# Side-chain swaps in a minibinder against MraZ

The target is the transcriptional regulator MraZ.

Target sequence: MFQGSHAITMDAKGRMAIPAKYRDTLADACEGRIVVTAHTQDRCLLVYPETEWAEILPKIEALPSFNKAALRAQRLLIGYATTLELDGNGRVLLPPTLRDYANFDKKLMLVGLGKKFELWSEEAWFASIADVDDGDELPQEMLTLSL

Starting binder sequence: SLERYYPYLTKDQKQIHRNRVLKLQRAIASGSEASTALARMQYQSVTDYLLRAGKERAADIAAGKVDPDDNN

The two are predicted to dock like this:
Amino acid sequence: MFQGSHAITMDAKGRMAIPAKYRDTLADACEGRIVVTAHTQDRCLLVYPETEWAEILPKIEALPSFNKAALRAQRLLIGYATTLELDGNGRVLLPPTLRDYANFDKKLMLVGLGKKFELWSEEAWFASIADVDDGDELPQEMLTLSL
Amino acid sequence: SLERYYPYLTKDQKQIHRNRVLKLQRAIASGSEASTALARMQYQSVTDYLLRAGKERAADIAAGKVDPDDNN
């Protein structure tokens, strides 16, 4: 279970360190192997433990291929998918194509979302949570939570 | 405070602040305490980020690393 947001600095070559709090979980769950791919709705990346990706991939492949939106989602999710392995210092090297997709510079935000992460440029992350679009309405279930 | 460093924010960062203020105002106006509580937490988080960004840019300008007119 991954939760919280973590500011990360990526170096000029595209290396970033996974926060230390997640390294043992990733080592235990997936031997430090992760899959990084393009998000379909935002210019950010999805990060899955390889074991979680293996459960999701058949579902993505089963999307109706005659639907243009489903085909586009498959091309992004599968076509950008790249398996990376944490090195001995807990770092990964992000491919340039994924960095370009998400408009990465130096400052990033890694956001835990249960069984996966999202990876954003820091500015894009704060722009997204500041956005005034209609999609910011709380779901009915959220309105009953005690906060 | 953010007021001290606001002049050092880029145009896009100033827009992030304006959007966050508007979103907080809309949440308060909705009358939903859950929506308002979430909006206040997000407002504080965005404000903290903008303060860091403004301080960093002010320091970079003072060090000659960044043109103060670039992306402003």
């Amino acid at each position: 279970m991954f939760q919280g947001s973590h500011a990360i600095t990526m170096d000029a070559k595209g290396r970033m360190a996974i926060p230390a709090k997640y390294r043992d979980t990733l080592a235990d769950a997936c031997e430090g192997r992760i899959v990084v791919t393009a998000h379909t709705q935002d210019r950010c990346l999805l990060v899955y433990p390889e074991t979680e990706w293996a459960e999701i991939l058949p579902k993505i492949e089963a999307l109706p291929s005659f639907n243009k939106a489903a085909l586009r989602a498959q091309r992004l999710l599968i076509g950008y998918a790249t398996t990376l392995e944490l090195d001995g210092n807990g770092r990964v090297l992000l491919p340039p194509t994924l960095r370009d997709y998400a408009n990465f510079d130096k400052k990033l935000m890694l956001v835990g979302l249960g069984k996966k992460f999202e990876l954003w440029s820091e500015e894009a992350w704060f722009a997204s949570i500041a956005d005034v679009d209609d999609g910011d309405e709380l779901p009915q279930e959220m309105l009953t939570l005690s906060l | 405070s953010l007021e001290r460093y606001y002049p050092y924010l880029t145009k896009d960062q100033k827009q992030i602040h304006r959007n966050r203020v508007l979103k907080l105002q809309r949440a308060i106006a909705s009358g939903s305490e859950a929506s308002t509580a979430l909006a206040r937490m997000q407002y504080q988080s965005v404000t903290d980020y903008l303060l860091r960004a403004g301080k960093e840019r002010a320091a970079d300008i003072a060090a000659g690393k960044v043109d103060p007119d670039d992306n402003n």

All structures and outcomes here are computed predictions rather than measurements, so real binding may differ.

## N19L

The starting binder is the baseline, and its N19, in helix 2, rests against target A130. Would N19L disrupt predicted binding?

Yes, it weakens, and the baseline stays. The variant has no reliably modelled pose, so contacts cannot explain why leucine does worse than the similarly sized, polar asparagine.

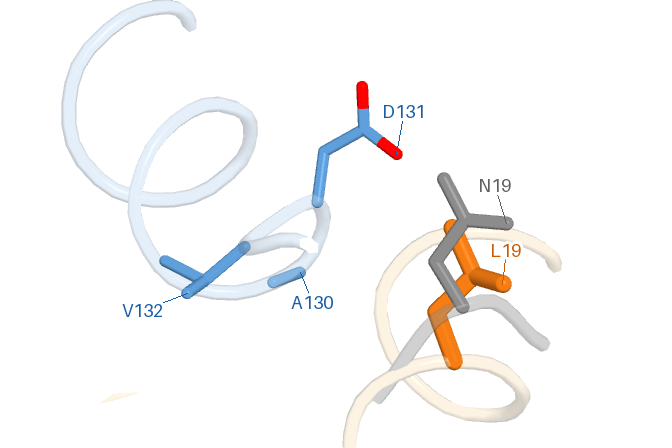
N19L near target A130, D131 and V132, with the old side chain gray, the new one orange and target residues blue. Throughout, dashed lines are the polar contacts of just the one model drawn; the text goes by what most predictions agree on, which may be fewer bonds.

## N19A and S35K

N19A shortens the side chain beside target A130, while S35K replaces a helix 3 serine that grazes target L138 and L143. True or false: the pair changes predicted binding very little.

False; it deteriorates, and the pose is uncertain. Lysine may be unwelcome near two leucines, but either swap could be responsible.

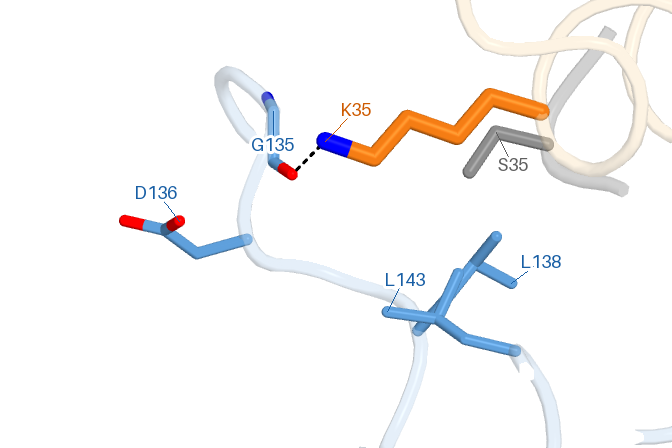
S35K near target G135, D136, L138 and L143.

## R26L and S35A

Binder R26, in helix 2, hydrogen-bonds to the backbone of target V132, and binder S35 skims target L138 and L143. Assume R26L and S35A are introduced. Is binding predicted to drop?

Yes, sharply, with no dependable pose. Leucine's side chain cannot donate that hydrogen bond, a plausible cost, though S35A may contribute.

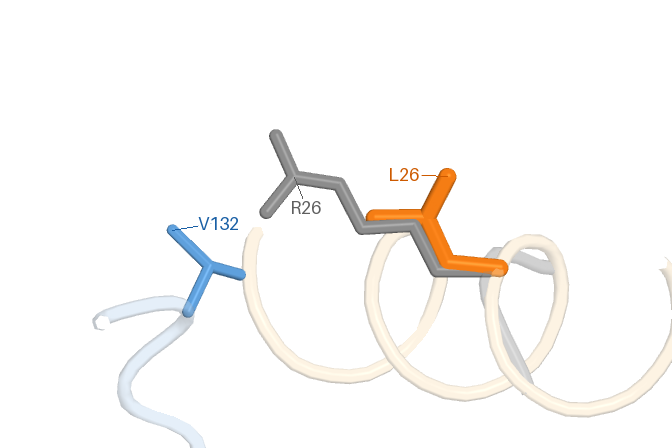
R26L beside target V132, overlaid on the baseline pose.

## S45W

Binder S45, in helix 3, only brushes target F126. Would the much bulkier S45W disrupt predicted binding?

No, it looks about the same, and the baseline is unchanged. Tryptophan settles against target I129, suggesting that there is room here but that an added contact is not automatically a gain.

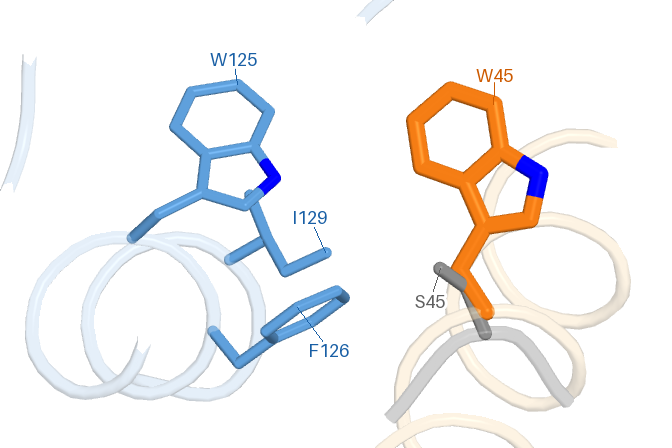
S45W near target W125, F126 and I129.

## S45F and Y49A

In helix 3, binder S45 grazes target F126, while binder Y49 lies against target E122 and F126. True or false: S45F with Y49A makes little difference to predicted binding.

False; it deteriorates greatly, and the binder cannot be placed with confidence. Since position 45 tolerates tryptophan, losing the tyrosine ring is the likelier cause, although the swaps are not separated.

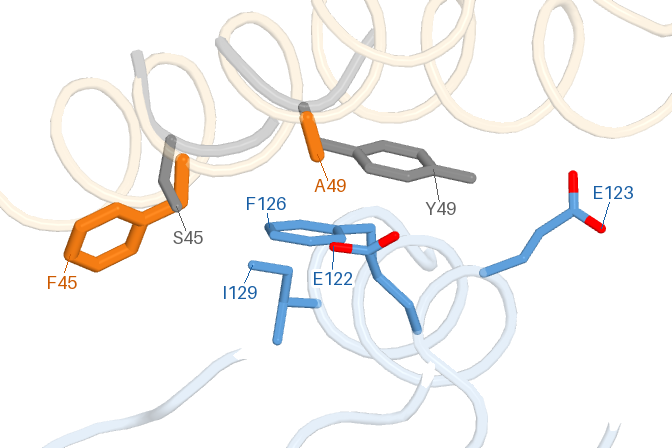
S45F and Y49A near target E122, E123, F126 and I129, overlaid on the baseline pose.

## N19I

Suppose N19I puts a branched, nonpolar side chain where asparagine meets target A130. Is binding predicted to drop?

Yes, it is, and the pose is unresolved. Together with N19L, this suggests that asparagine's polarity or shape matters in a way its contact does not reveal.

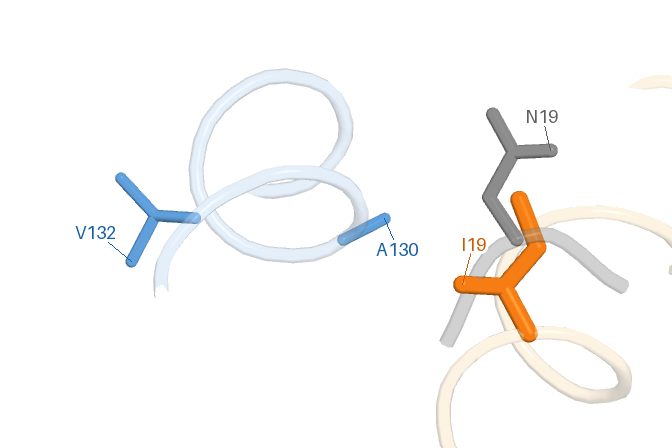
N19I beside target A130 and V132.

## Q42F and E56M

In helix 3, binder Q42 lightly touches target I129, and binder E56 forms a salt bridge with target K107. Would Q42F with E56M disrupt predicted binding?

Yes, it weakens, leaving no trustworthy pose. Neutral methionine cannot keep the salt bridge, which may explain the loss, but the new phenylalanine could also fit poorly.

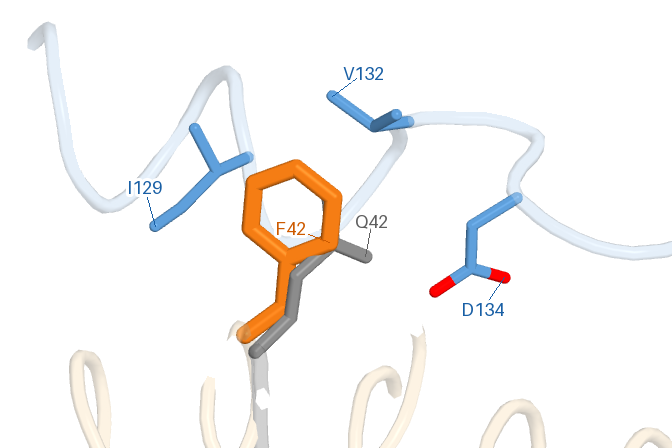
Q42F near target I129, V132 and D134.

## Y49I

Y49I replaces the binder ring that leans on target E122 and F126. True or false: predicted binding stays close to the baseline.

False; it falls steeply. No reliable pose emerges, but hydrophobicity alone seems insufficient here. Isoleucine lacks tyrosine's reach, its hydroxyl and the flat aromatic face that suits a neighboring phenylalanine.

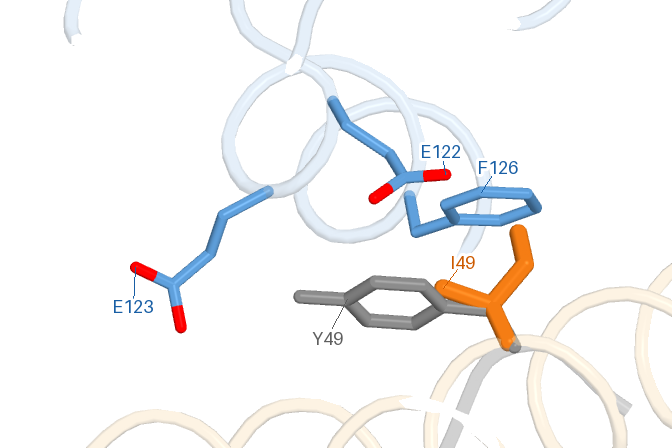
Y49I near target E122, E123 and F126, overlaid on the baseline pose.

## N19Y and K23F

Binder N19 contacts target A130. One turn along, binder K23 hydrogen-bonds to the target backbone at I129 and D131 and makes a salt bridge with target D136. With N19Y and K23F, is binding predicted to drop?

Yes, by a wide margin, and the pose is uncertain. Phenylalanine can make none of lysine's polar bonds, though replacing N19 probably costs something too.

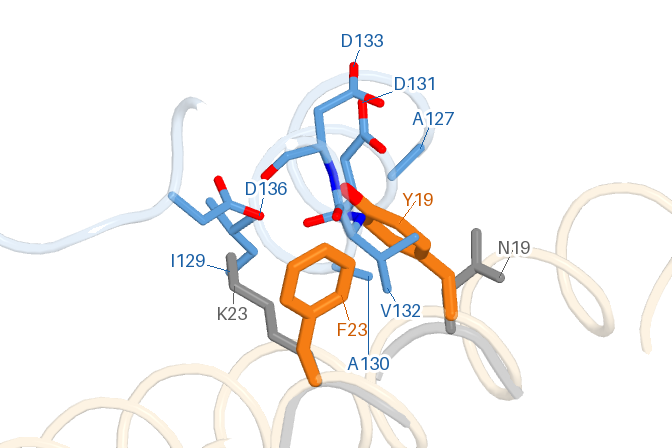
N19Y and K23F near target I129, A130, D131 and D136, overlaid on the baseline pose.

## I16V and E56R

I16V trims a helix 2 side chain resting on target A127, and E56R reverses the charge paired with target K107. Would they disrupt predicted binding?

Yes, severely, with no settled pose. Repulsion between arginine and lysine is a reasonable suspect, but so is looser packing from the shorter valine.

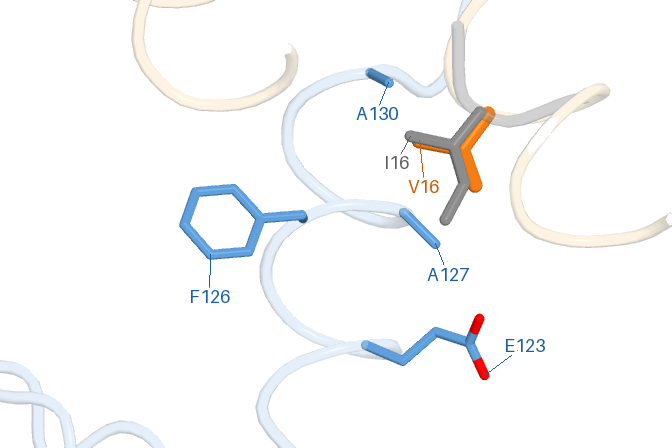
I16V near target E123, F126, A127 and A130, overlaid on the baseline pose.

## Q13F

Binder Q13, in helix 2, makes only glancing contact with target E123. True or false: Q13F hardly alters predicted binding.

False; it deteriorates greatly, and the new contacts cannot be read reliably. A nonpolar ring is probably a poor neighbor for a carboxylate, to which glutamine could donate a hydrogen bond.

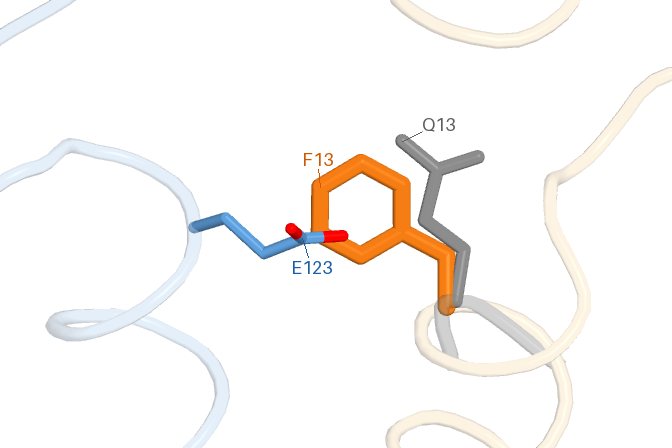
Q13F beside target E123, overlaid on the baseline pose.

## N19M and S32F

Binder N19 sits against target A130, and binder S32, in a loop, brushes target L143. Assume N19M and S32F are made together. Is binding predicted to drop?

Yes, heavily, and no clear pose is found. This fits the other losses at position 19, although the loop swap may share the blame.

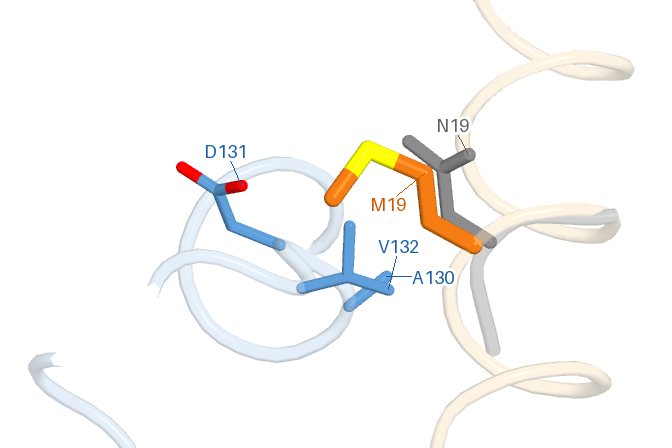
N19M near target A130, D131 and V132, overlaid on the baseline pose.

## S45L

S45L puts a medium-sized nonpolar side chain in place of the serine that skims target F126. Would it disrupt predicted binding?

No, it greatly enhances it, and this variant becomes the baseline. Leucine itself still only grazes F126. Elsewhere, binder Q13 gains a hydrogen bond to target E123, and binder K23 and V46 now meet target A130. Binder R20 loses its packing against A130 and its bond to the backbone of target I129.

Leucine favors helices more than serine does and may help seat helix 3 without tryptophan's bulk. Its own contact does not explain so large a gain.

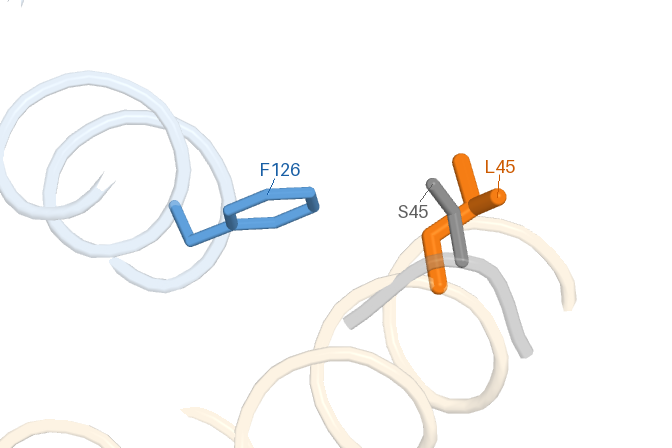
S45L beside target F126.

## V46K

In the new baseline, binder V46 in helix 3 nestles against target I129 and A130. True or false: V46K changes predicted binding very little.

False; it worsens sharply, with no credible pose, so valine stays. Pushing a long, charged side chain into this nonpolar patch probably crowds it and strips water from the charge.

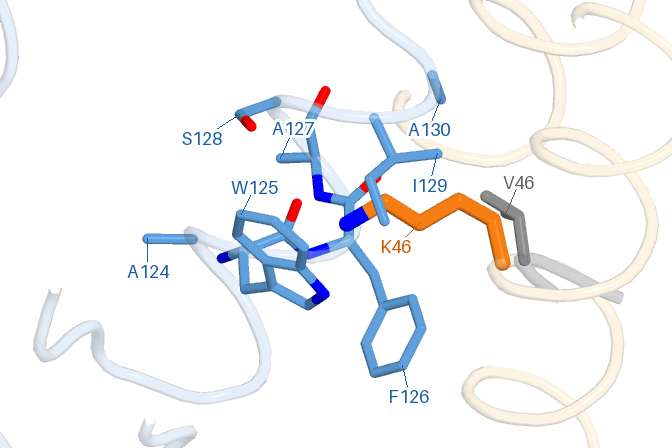
V46K near target F126, I129 and A130, overlaid on the baseline pose.

## D12S and L45Y

Binder D12, in helix 2, lies near target E123, which is also negative, and binder L45 just reaches target F126. Suppose D12S and L45Y are introduced. Is binding predicted to drop?

No, it is predicted to rise, and both swaps join the baseline. Tyrosine hydrogen-bonds to target S5 and W125 and packs against target W125, F126 and I129. The new serine lightly touches target E123, while binder Q13 loses its bond to that residue.

Relief of charge repulsion may help, as may a ring whose hydroxyl finds partners that tryptophan did not. Neither swap can be credited alone.

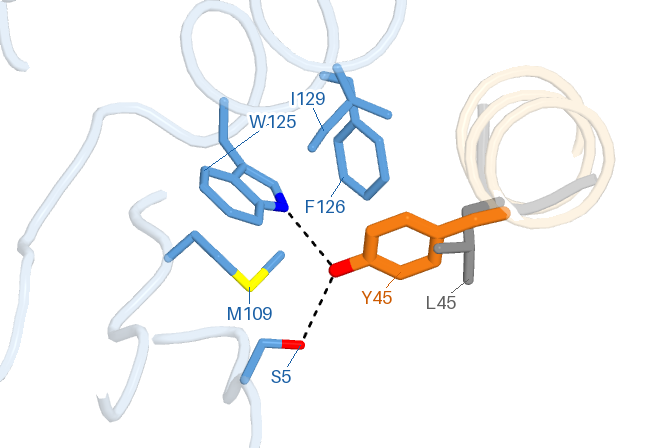
L45Y among target S5, M109, W125, F126 and I129.

## R20I

Binder R20, in helix 2, now only brushes target A130. Would R20I disrupt predicted binding?

No, it improves it, and the swap is kept. Isoleucine sits against target A130, while binder K23 gives up its packing there. With arginine's backbone bond already gone, a compact nonpolar side chain probably suits alanine's methyl group better.

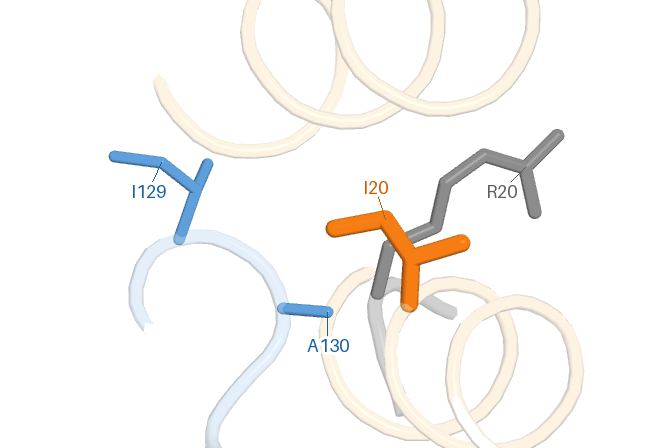
R20I beside target I129 and A130.

## D12S, R20I and S45Y together

The best design carries these three changes from the start, and its predicted binding is far better, with a confidently modelled interface.

Final binder sequence: SLERYYPYLTKSQKQIHRNIVLKLQRAIASGSEASTALARMQYQYVTDYLLRAGKERAADIAAGKVDPDDNN

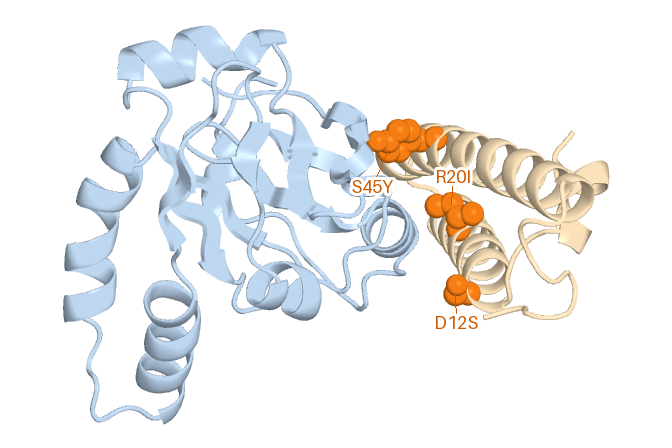
The whole final complex, with the target pale blue, the binder pale orange and the side chains changed by D12S, R20I and S45Y as orange spheres.

## What MraZ wants from a binder

The predictions favor close packing along the target helix from E122 to A130. On binder helix 3, that means an aromatic Y49 against target E122 and F126, with a small nonpolar V46 joining binder Q42 against target I129. Binder position 45 does well with leucine, and the best design uses tyrosine, which both packs and hydrogen-bonds. On helix 2, nonpolar I16 and I20 cover target A127 and A130.

Polar residues complete the modelled interface. Binder N19 meets target A130, binder K23 bonds to the target backbone at I129 and D131, and binder E56 pairs with target K107. Binder R26 joins binder L22 against V132 in the target loop. Near target E123, the favored design has neutral, polar side chains at positions 12 and 13.

The predictions argue against leucine or isoleucine at binder position 19, phenylalanine at 13, lysine at 46 and loss of the ring at 49. Replacing binder K23, R26 or E56 also looks risky, though that evidence comes only from paired swaps.